# Shaping an antibody Fv against a PadR family regulator

The target was a PadR family transcriptional regulator from the Terrabacteria group.

Target sequence: MQAQMKRGLLDVCVLAALAHGDSYGYQIIKDVPQTLALSESTLYPILRRLSKQGALREYSKEHNGRLRKYYSLTDEGRQQLQSFAADADQIEDVLNYVREGARR

Starting Fv, with heavy (H:) and light (L:) chains each numbered sequentially: VH: QVQLVQSGAEVKKPGSSVKVSCKASGYNIADEHIHWVRQAPGQGLEWIGYIKLAFRKREYNQNFKDKATITADESTNTAYMELSSLRSEDTAFYFCARGLDTFDYWGQGTTVTVSS VL: DIQLTQSPSSLSASVGDRVTMSCKSSQSLLLIYEGENILAWYQQKPGKAPKLLIYWANVLESGVPSRFSGSGSGTDFTLTISSLQPEDIATYYCHQGYTPVTFGGGTKLEIK

Folding the sequences together gives this model.
């Protein structure tokens, strides 16, 4: 998968992983589709970027005497996710067009 | 209080299928990973796969991708594992377990016996 | 896939002994950004489900006796029972939580 296409999909997949509640890095890696091959080294720059954009906020939560970073979806982040999802039928039509071309 | 209760023992013939259930209580099954693990008699533990129902996500051990089908039903708070084309080497205890990076709650296990 | 190798495969000890057993991983289990090792230890008695003892390599699960401890990081991990009790007769498994999940082959612990 081309890097620019993958990066755009990873951002919205990270937002989607937070749509059901707050989460942390390792759980996000497990929840994102495996075909995207999300790793720690790829994830944490995405989290930092989305936080700077105001799409996420981070906080620390104690678990068994250790602090773990959690991420929460903001209203801006939810709107970004919803805007992408609203185009789902258009995206599907484009993919079907491409698939038909490749079958020729 | 989190609890996982599995369906009872099954005796099956080769070539048939079996569906094992794992009913959760004390939490919503959609919110956590549910794993399936098997243990052949006298052998170690072998991971089969998991479901995270909230994301409609399933992952399987490569050795089980054509053998096992993992599903869940939020309305009954129950996970399922179906094994197809049963063979004698599928005779084992089958466990469900909850957890992301560790399995903190386990079902009691279900014996599946495959014999002619 | 991450392979876990447990040693010894079986172990005999007397009540009161300090017991150690090893789990070695083919790859590092350390989450570099999180700082946790995704490794757990389970105790299993015959006919029963495994019971979680230790998670994140060194954190004792609630309700587990303090004689159990875990140590190690990266690829080398140890489970220790500081003073063996009769009820500790079981098989012990290590487990790594990355996908695909794998278990070690087990260490069977018996009383002399």
């Amino acid at each position: 998968m081309q890097a620019q296409m993958k990066r755009g999909l990873l951002d919205v997949c990270v937002l989607a992983a937070l749509a059901h509640g707050d989460s942390y890095g390792y759980q996000i890696i497990k929840d994102v589709p495996q075909t995207l091959a999300l790793s720690e080294s790829t994830l944490y720059p995405i989290l930092r970027r989305l936080s700077k954009q105001g799409a996420l906020r981070e906080y620390s939560k104690e678990h068994n005497g250790r602090l773990r970073k959690y991420y929460s979806l903001t209203d801006e982040g939810r709107q970004q996710l919803q805007s992408f999802a609203a185009d789902a039928d258009q995206i599907e039509d484009v993919l079907n067009y491409v698939r038909e071309g490749a079958r020729r | 209080q989190v609890q996982l209760v599995q369906s009872g023992a099954e005796v099956k013939k080769p070539g048939s299928s079996v569906k094992v259930s794992c009913k959760a209580s004390g939490y919503n099954i959609a919110d956590e990973h549910i794993h399936w693990v098997r243990q052949a008699p006298g052998q170690g533990l072998e991971w089969i796969g998991y479901i995270k129902l909230a994301f409609r996500k399933r992952e399987y051990n490569q050795n089980f991708k054509d053998k096992a089908t993992i599903t869940a039903d939020e309305s009954t708070n129950t996970a399922y594992m179906e094994l197809s084309s049963l063979r004698s080497e599928d005779t084992a205890f089958y466990f469900c377990a909850r957890g992301l990076d560790t399995f903190d709650y386990w079902g009691q296990g279900t014996t599946v016996t495959v014999s002619s | 896939d991450i392979q876990l190798t447990q040693s010894p495969s079986s172990l005999s000890a007397s009540v009161g002994d300090r017991v150690t057993m090893s789990c070695k991983s083919s790859q590092s289990l350390l989450l570099i950004y999180e700082g946790e090792n995704i490794l757990a230890w389970y105790q299993q008695k015959p006919g029963k489900a495994p019971k979680l003892l230790i998670y994140w390599a060194n954190v004792l699960e609630s309700g587990v006796p303090s004689r159990f401890s875990g140590s190690g990081s990266g690829t080398d991990f140890t489970l220790t029972i500081s003073s063996l009790q009769p009820e500790d007769i079981a098989t012990y498994y290590c487990h790594q939580g990355y996908t695909p999940v794998t278990f070690g082959g087990g260490t069977k612990l018996e009383i002399k």

However plausible they look, all structures and binding effects here were computed, not measured.

## CDR-H2 and the light-chain edge

Step 1 combined H:F55V/L:E36I/L:N58D. H:Phe55 lay against target Ala17, His20 and Asp31, L:Glu36 formed a salt bridge with target Arg66, and L:Asn58 had no stable partner. The combination was predicted to be tolerated, without gain, and was not kept. The smaller valine lost Ala17, while L:Asp58 took over the salt bridge, possibly compensating for the removed glutamate.

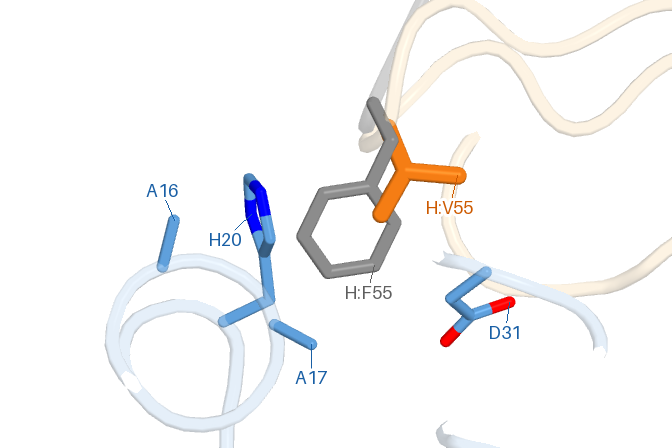
H:F55V beside target Ala17, His20 and Asp31, with the old side chain gray, the new one orange and the target blue. Dashes in these pictures mark polar contacts in a single prediction; some don't hold up in repeat predictions, and the text doesn't count them.

Step 2 tried H:F55R/H:K57L/H:E59R. Beyond the phenylalanine's packing, H:Lys57 hydrogen-bonded to the backbone of target Lys30 and Val32, and H:Glu59 touched target Gln34. This variant was predicted to bind more weakly and was dropped. No reliable complex emerged, though leucine's inability to make lysine's side-chain hydrogen bonds may have contributed.

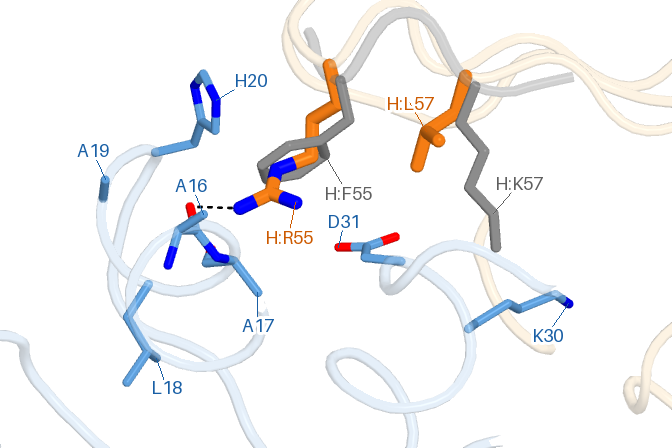
H:F55R/H:K57L near target Ala17, His20, Lys30 and Asp31.

Step 3 paired L:E36I/L:N58D with L:V59S, replacing the Arg66-binding glutamate, the unengaged asparagine and a valine that grazed target Asn64. Predicted binding was essentially unchanged, so the parent sequence stayed. L:Ile36 packed against Arg66, L:Asp58 supplied the negative charge, and L:Ser59 made no lasting contact. Arg66 apparently accepted an acidic partner from either loop.

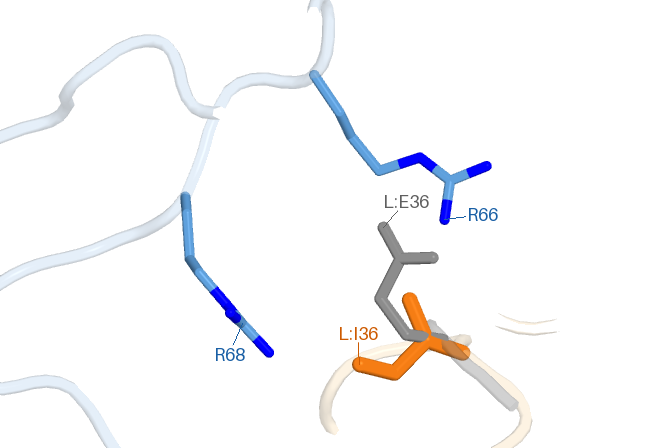
L:E36I alongside target Arg66 and Arg68.

## The loops around the target's helices

Step 4 introduced H:A54G/L:G97N/L:T99I. H:Ala54 rested on target His20, the L:Gly97 backbone hydrogen-bonded to target Tyr26 and Lys30, and L:Thr99 also bonded to Lys30. The result was expected to be a much weaker binder and was discarded. Its placement was uncertain; losing threonine's hydroxyl and crowding the glycine site were both possible causes.

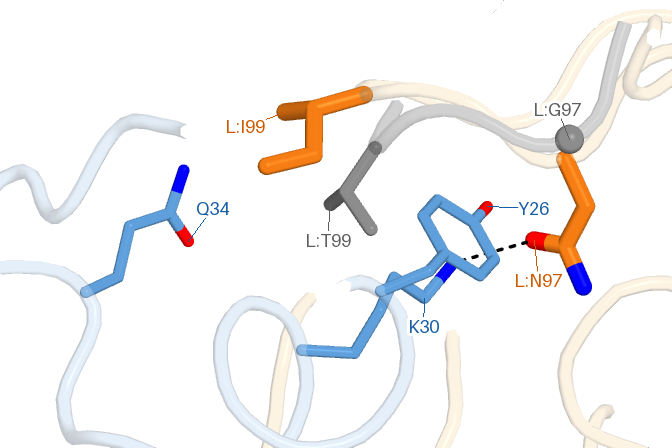
L:G97N/L:T99I near target Tyr26, Lys30 and Gln34.

Step 5 enlarged the alanine beside target His20 through H:A54L alone. The mutation was predicted to be tolerated but offered no advantage, and was set aside. Leucine still met His20, while L:Tyr55 lost its contact with target Asn64. There seemed to be room for a larger hydrophobic group, but little reward.

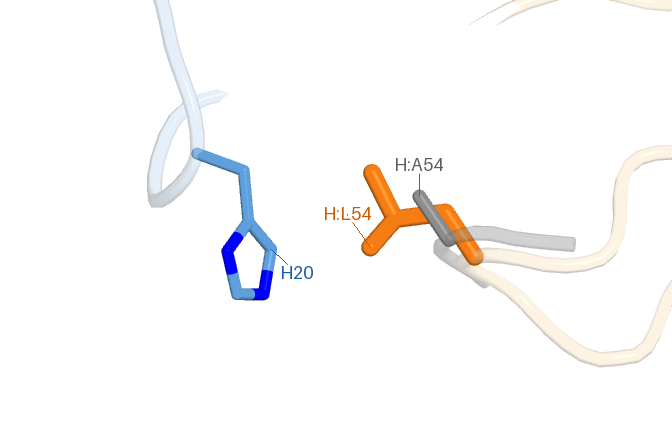
H:A54L next to target His20.

Step 6 applied H:F55N/H:D101W/L:G35A. The phenylalanine covered the target's His20 patch, H:Asp101 in CDR-H3 lay against target Tyr26, and L:Gly35 had no consistent contact. These mutations were predicted to impair binding severely and were rejected. Without a dependable model, the cause remained open, although tryptophan may have been too bulky beside Tyr26.

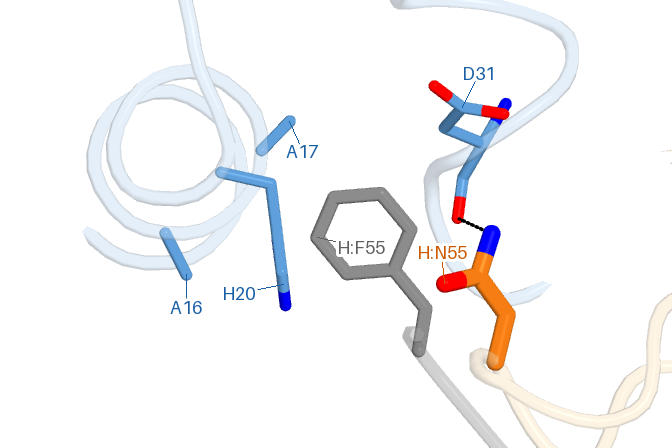
H:F55N by target Ala17, His20 and Asp31.

Step 7 tested H:E59D/H:D101Y/L:Y33K. H:Glu59 touched target Gln34, H:Asp101 touched Tyr26, and L:Tyr33 packed against target Glu40, Ser41 and Tyr44, with a backbone hydrogen bond to Glu40. The set was predicted to be highly damaging and was not retained. No convincing arrangement was found. An aromatic ring at H:101 was again a suspect, as was removing the ring at L:33.

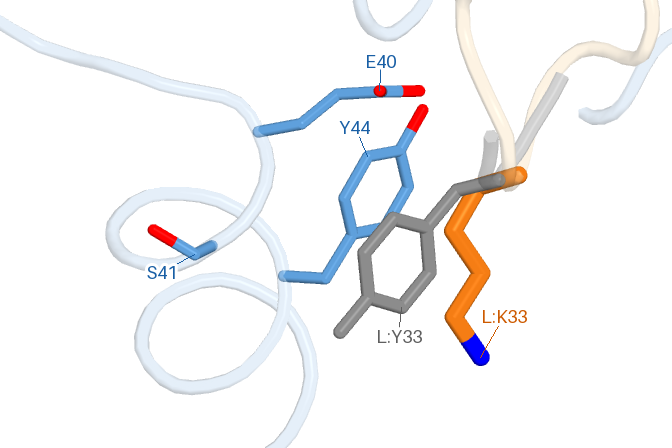
L:Y33K facing target Glu40, Ser41 and Tyr44.

Step 8 made the single CDR-L3 mutation L:G97S, where glycine bonded to target Tyr26 and Lys30 through its backbone. This variant was predicted to bind more tightly and became the parent sequence. Serine preserved those bonds and added its own to Tyr26, while H:Asp101 gained a salt bridge with target Arg68. A small hydroxyl-bearing side chain probably added a polar contact without crowding its neighbours.

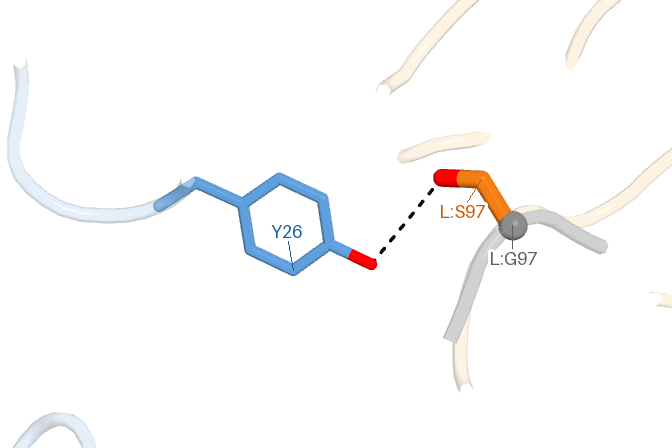
L:G97S beside target Tyr26.

## The flanks and centre of the interface

Step 9 isolated H:F55V, removing the ring that spanned target Ala17, His20 and Asp31. It was predicted to impair binding, so phenylalanine stayed. Valine no longer reached Ala17, and L:Tyr33 lost target Ser41, although L:Trp56 gained Asn64. Reduced coverage of the helix was a likely cost, perhaps masked by the accompanying mutations in step 1.

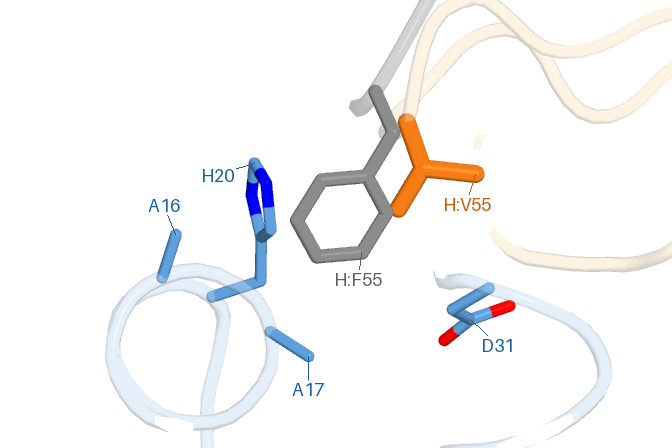
H:F55V with target Ala17, His20 and Asp31.

Step 10 examined L:V59S alone, at a valine that now packed against target Arg66. The variant was expected to be a weaker binder and was dropped. Serine made no persistent contact. Valine probably supported the arginine's aliphatic stem, a contact absent from the parent sequence of step 3, when this mutation was tolerated in combination.

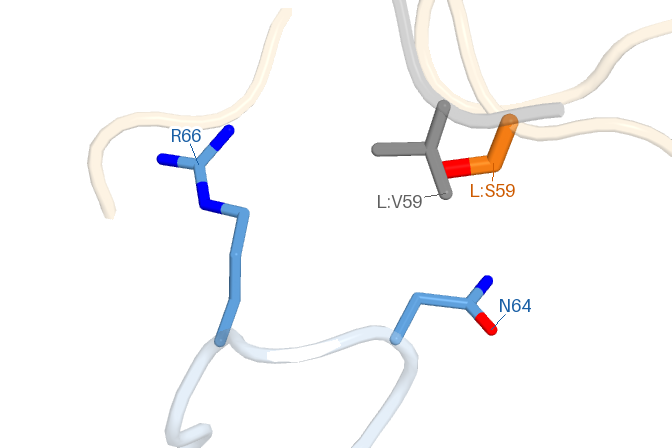
L:V59S near target Asn64 and Arg66.

Step 11 brought together L:V59P/L:S62N/L:S97F. L:Val59 contacted target Arg66, L:Ser62 brushed Asn64, and L:Ser97 hydrogen-bonded to Tyr26 and Lys30. The design was predicted to bind far more weakly and went no further. It could not be positioned reliably. Phenylalanine may have overfilled a site suited to glycine or serine, though proline could also have distorted CDR-L2.

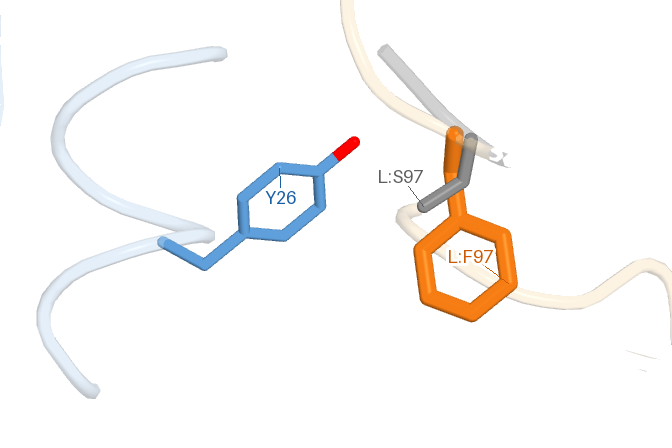
L:S97F at target Tyr26.

Step 12 comprised H:K52Q/H:A54T/L:T99Y. H:Lys52 formed a salt bridge with target Asp31, H:Ala54 only skimmed His20, and L:Thr99 hydrogen-bonded to Lys30. Together the mutations were predicted to be very damaging, leaving the parent sequence in place. The modelled complex was too uncertain to interpret, but neutralizing the lysine and enlarging the threonine could each have disrupted polar pairing with this helix.

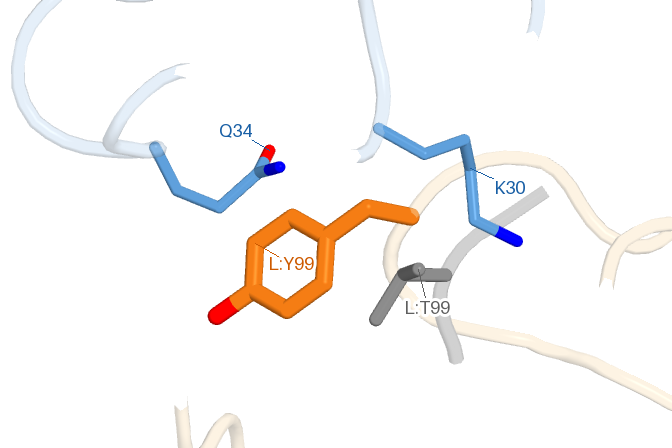
L:T99Y close to target Lys30 and Gln34.

Step 13 joined H:A54L/H:F55V/H:T102A. The alanine lightly touched target His20, the phenylalanine covered Ala17, His20 and Asp31, and H:Thr102 had no regular partner. This combination was predicted to improve binding, and all three mutations entered the parent sequence. H:Leu54 packed on His20, H:Val55 kept His20 and Asp31, and H:Lys52 settled against Asp31, although H:His33 lost a hydrogen bond to that aspartate.

Neither CDR-H2 mutation had helped alone, so shifting bulk between neighbours may have improved the fit. An indirect effect of H:Ala102, which made no steady contact, was also possible.

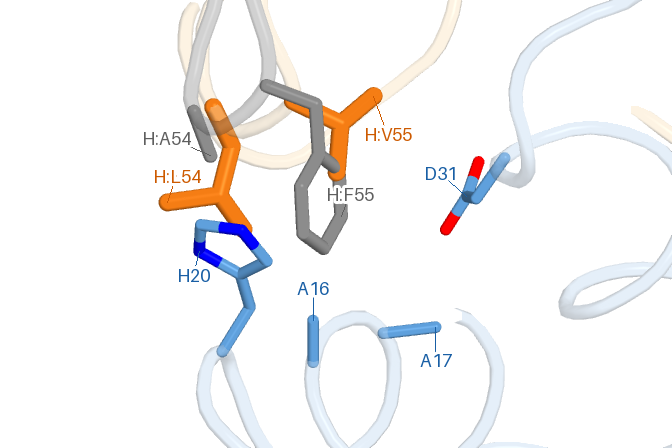
H:A54L/H:F55V around target Ala17, His20 and Asp31.

## The target's strands and neighbouring helices

Step 14 made L:Y33F/L:W56E/L:T99N. L:Tyr33 lay on target Glu40, Ser41 and Tyr44, L:Trp56 covered target His63, Arg66 and Arg68, and L:Thr99 bonded to Lys30. The variant was predicted to bind more weakly and was not adopted. L:Phe33 lost Ser41, while L:Asn99 kept the Lys30 bond. L:Glu56 bonded to His63 and Asn64 and paired with Arg68, but H:Asp101 lost its bonds to target Arg68 and Tyr24. The new polar contacts may merely have displaced existing ones while sacrificing aromatic packing.

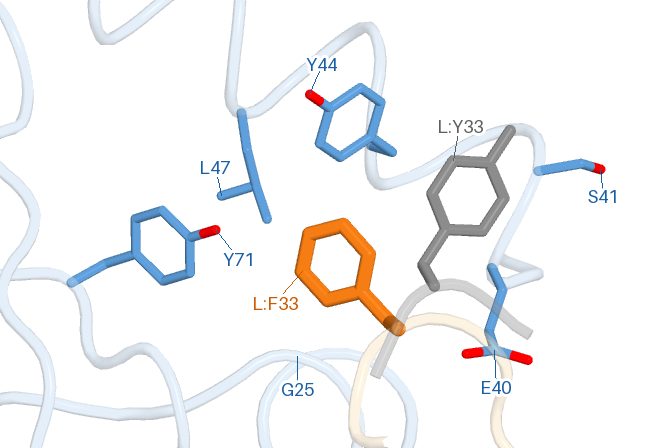
L:Y33F among target Glu40, Ser41 and Tyr44.

Step 15 used L:L31G/L:E36D/L:W56L. L:Leu31 packed against target Tyr26 and Glu40, L:Glu36 paired with Arg66, and L:Trp56 lay across the target's strands. The mutations were predicted to impair binding greatly and were discarded. Glycine scarcely reached Glu40 and lost Tyr26, while L:Leu56 packed only on Arg68, with a backbone bond to Arg66. L:Asp36 formed salt bridges with both arginines, which apparently could not offset the lost packing.

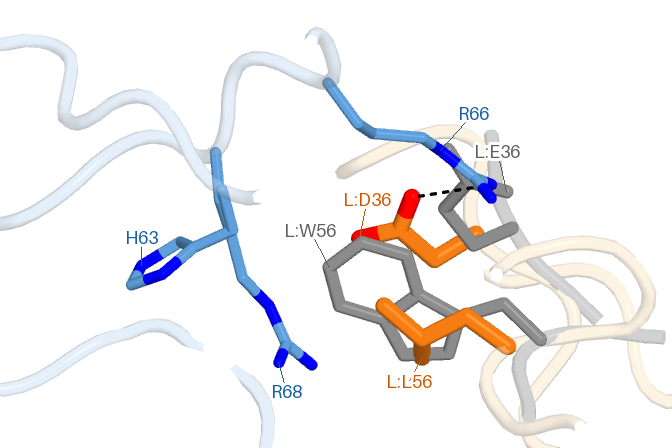
L:E36D/L:W56L by target His63, Arg66 and Arg68.

Step 16 combined H:H33Y with L:E36I/L:N58D. H:His33 in CDR-H1 just reached target Lys30 and Asp31, L:Glu36 paired with Arg66, and L:Asn58 now hydrogen-bonded to that arginine. The set was predicted to be advantageous and formed the next parent sequence. H:Tyr33 packed on Lys30 and hydrogen-bonded to the backbone of Lys30 and Asp31, and to the Asp31 side chain. L:Asp58 assumed the Arg66 salt bridge, and L:Ile36 packed on Arg68.

Tyrosine's longer reach was a plausible explanation, since the light-chain pair had brought no gain in earlier combinations, but H:H33Y was never tested alone.

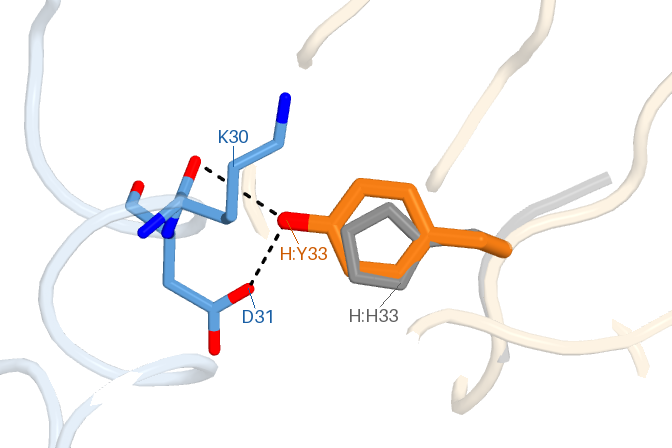
H:H33Y against target Lys30 and Asp31.

Step 17 tried H:L53A/H:L54I/L:D58N. H:Leu53 had no stable target contact, H:Leu54 rested on target His20, and L:Asp58 paired with Arg66. Binding was predicted to stay about the same, and the parent sequence was retained. H:Ala53 remained unengaged, isoleucine preserved the His20 packing, and asparagine only grazed Arg66. That salt bridge therefore seemed dispensable in this combination.

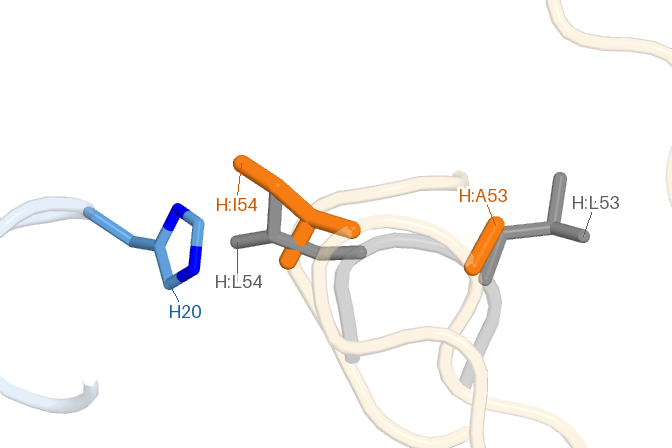
H:L53A/H:L54I near target His20.

## The whole interface

The best design came from step 16 and carried H:H33Y/H:A54L/H:F55V/H:T102A and L:E36I/L:N58D/L:G97S. It was expected to be a much stronger binder than the starting Fv, and its interface was modelled with confidence.

Final sequence: VH: QVQLVQSGAEVKKPGSSVKVSCKASGYNIADEYIHWVRQAPGQGLEWIGYIKLLVRKREYNQNFKDKATITADESTNTAYMELSSLRSEDTAFYFCARGLDAFDYWGQGTTVTVSS VL: DIQLTQSPSSLSASVGDRVTMSCKSSQSLLLIYEGINILAWYQQKPGKAPKLLIYWADVLESGVPSRFSGSGSGTDFTLTISSLQPEDIATYYCHQSYTPVTFGGGTKLEIK

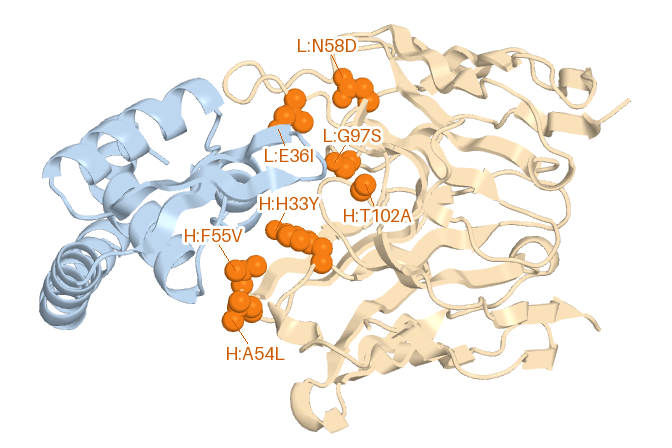
The final complex, with the target pale blue, the binder pale orange and side chains that differ from the start as orange spheres.

The predictions favored a binder centred on the target helix bearing Tyr26, Lys30 and Asp31. Tyr26 suited a small hydrogen-bonding serine at L:97, the only gain traced to a single mutation, surrounded by packing from L:Leu31, L:Ile38, L:Tyr98 and H:Leu100. Lys30 and Asp31 suited polar partners: tyrosine at H:33, lysines at H:52 and H:57, and threonine at L:99.

On the flanks, the models favored an aliphatic residue at H:54 against target His20, tyrosine at L:33 against Glu40, Ser41 and Tyr44, and L:Trp56 and L:Val59 by the strands. Target Arg68 paired with H:Asp101, while Arg66 accepted an acid from L:36 or L:58.

The predictions argued against shrinking H:Phe55 or L:Val59 alone. With less certainty, because the mutations came in groups, they also disfavored large rings at L:97, L:99 or H:101, removing the CDR-H2 lysines, and giving up broad packing at L:31 or L:56 for extra salt bridges.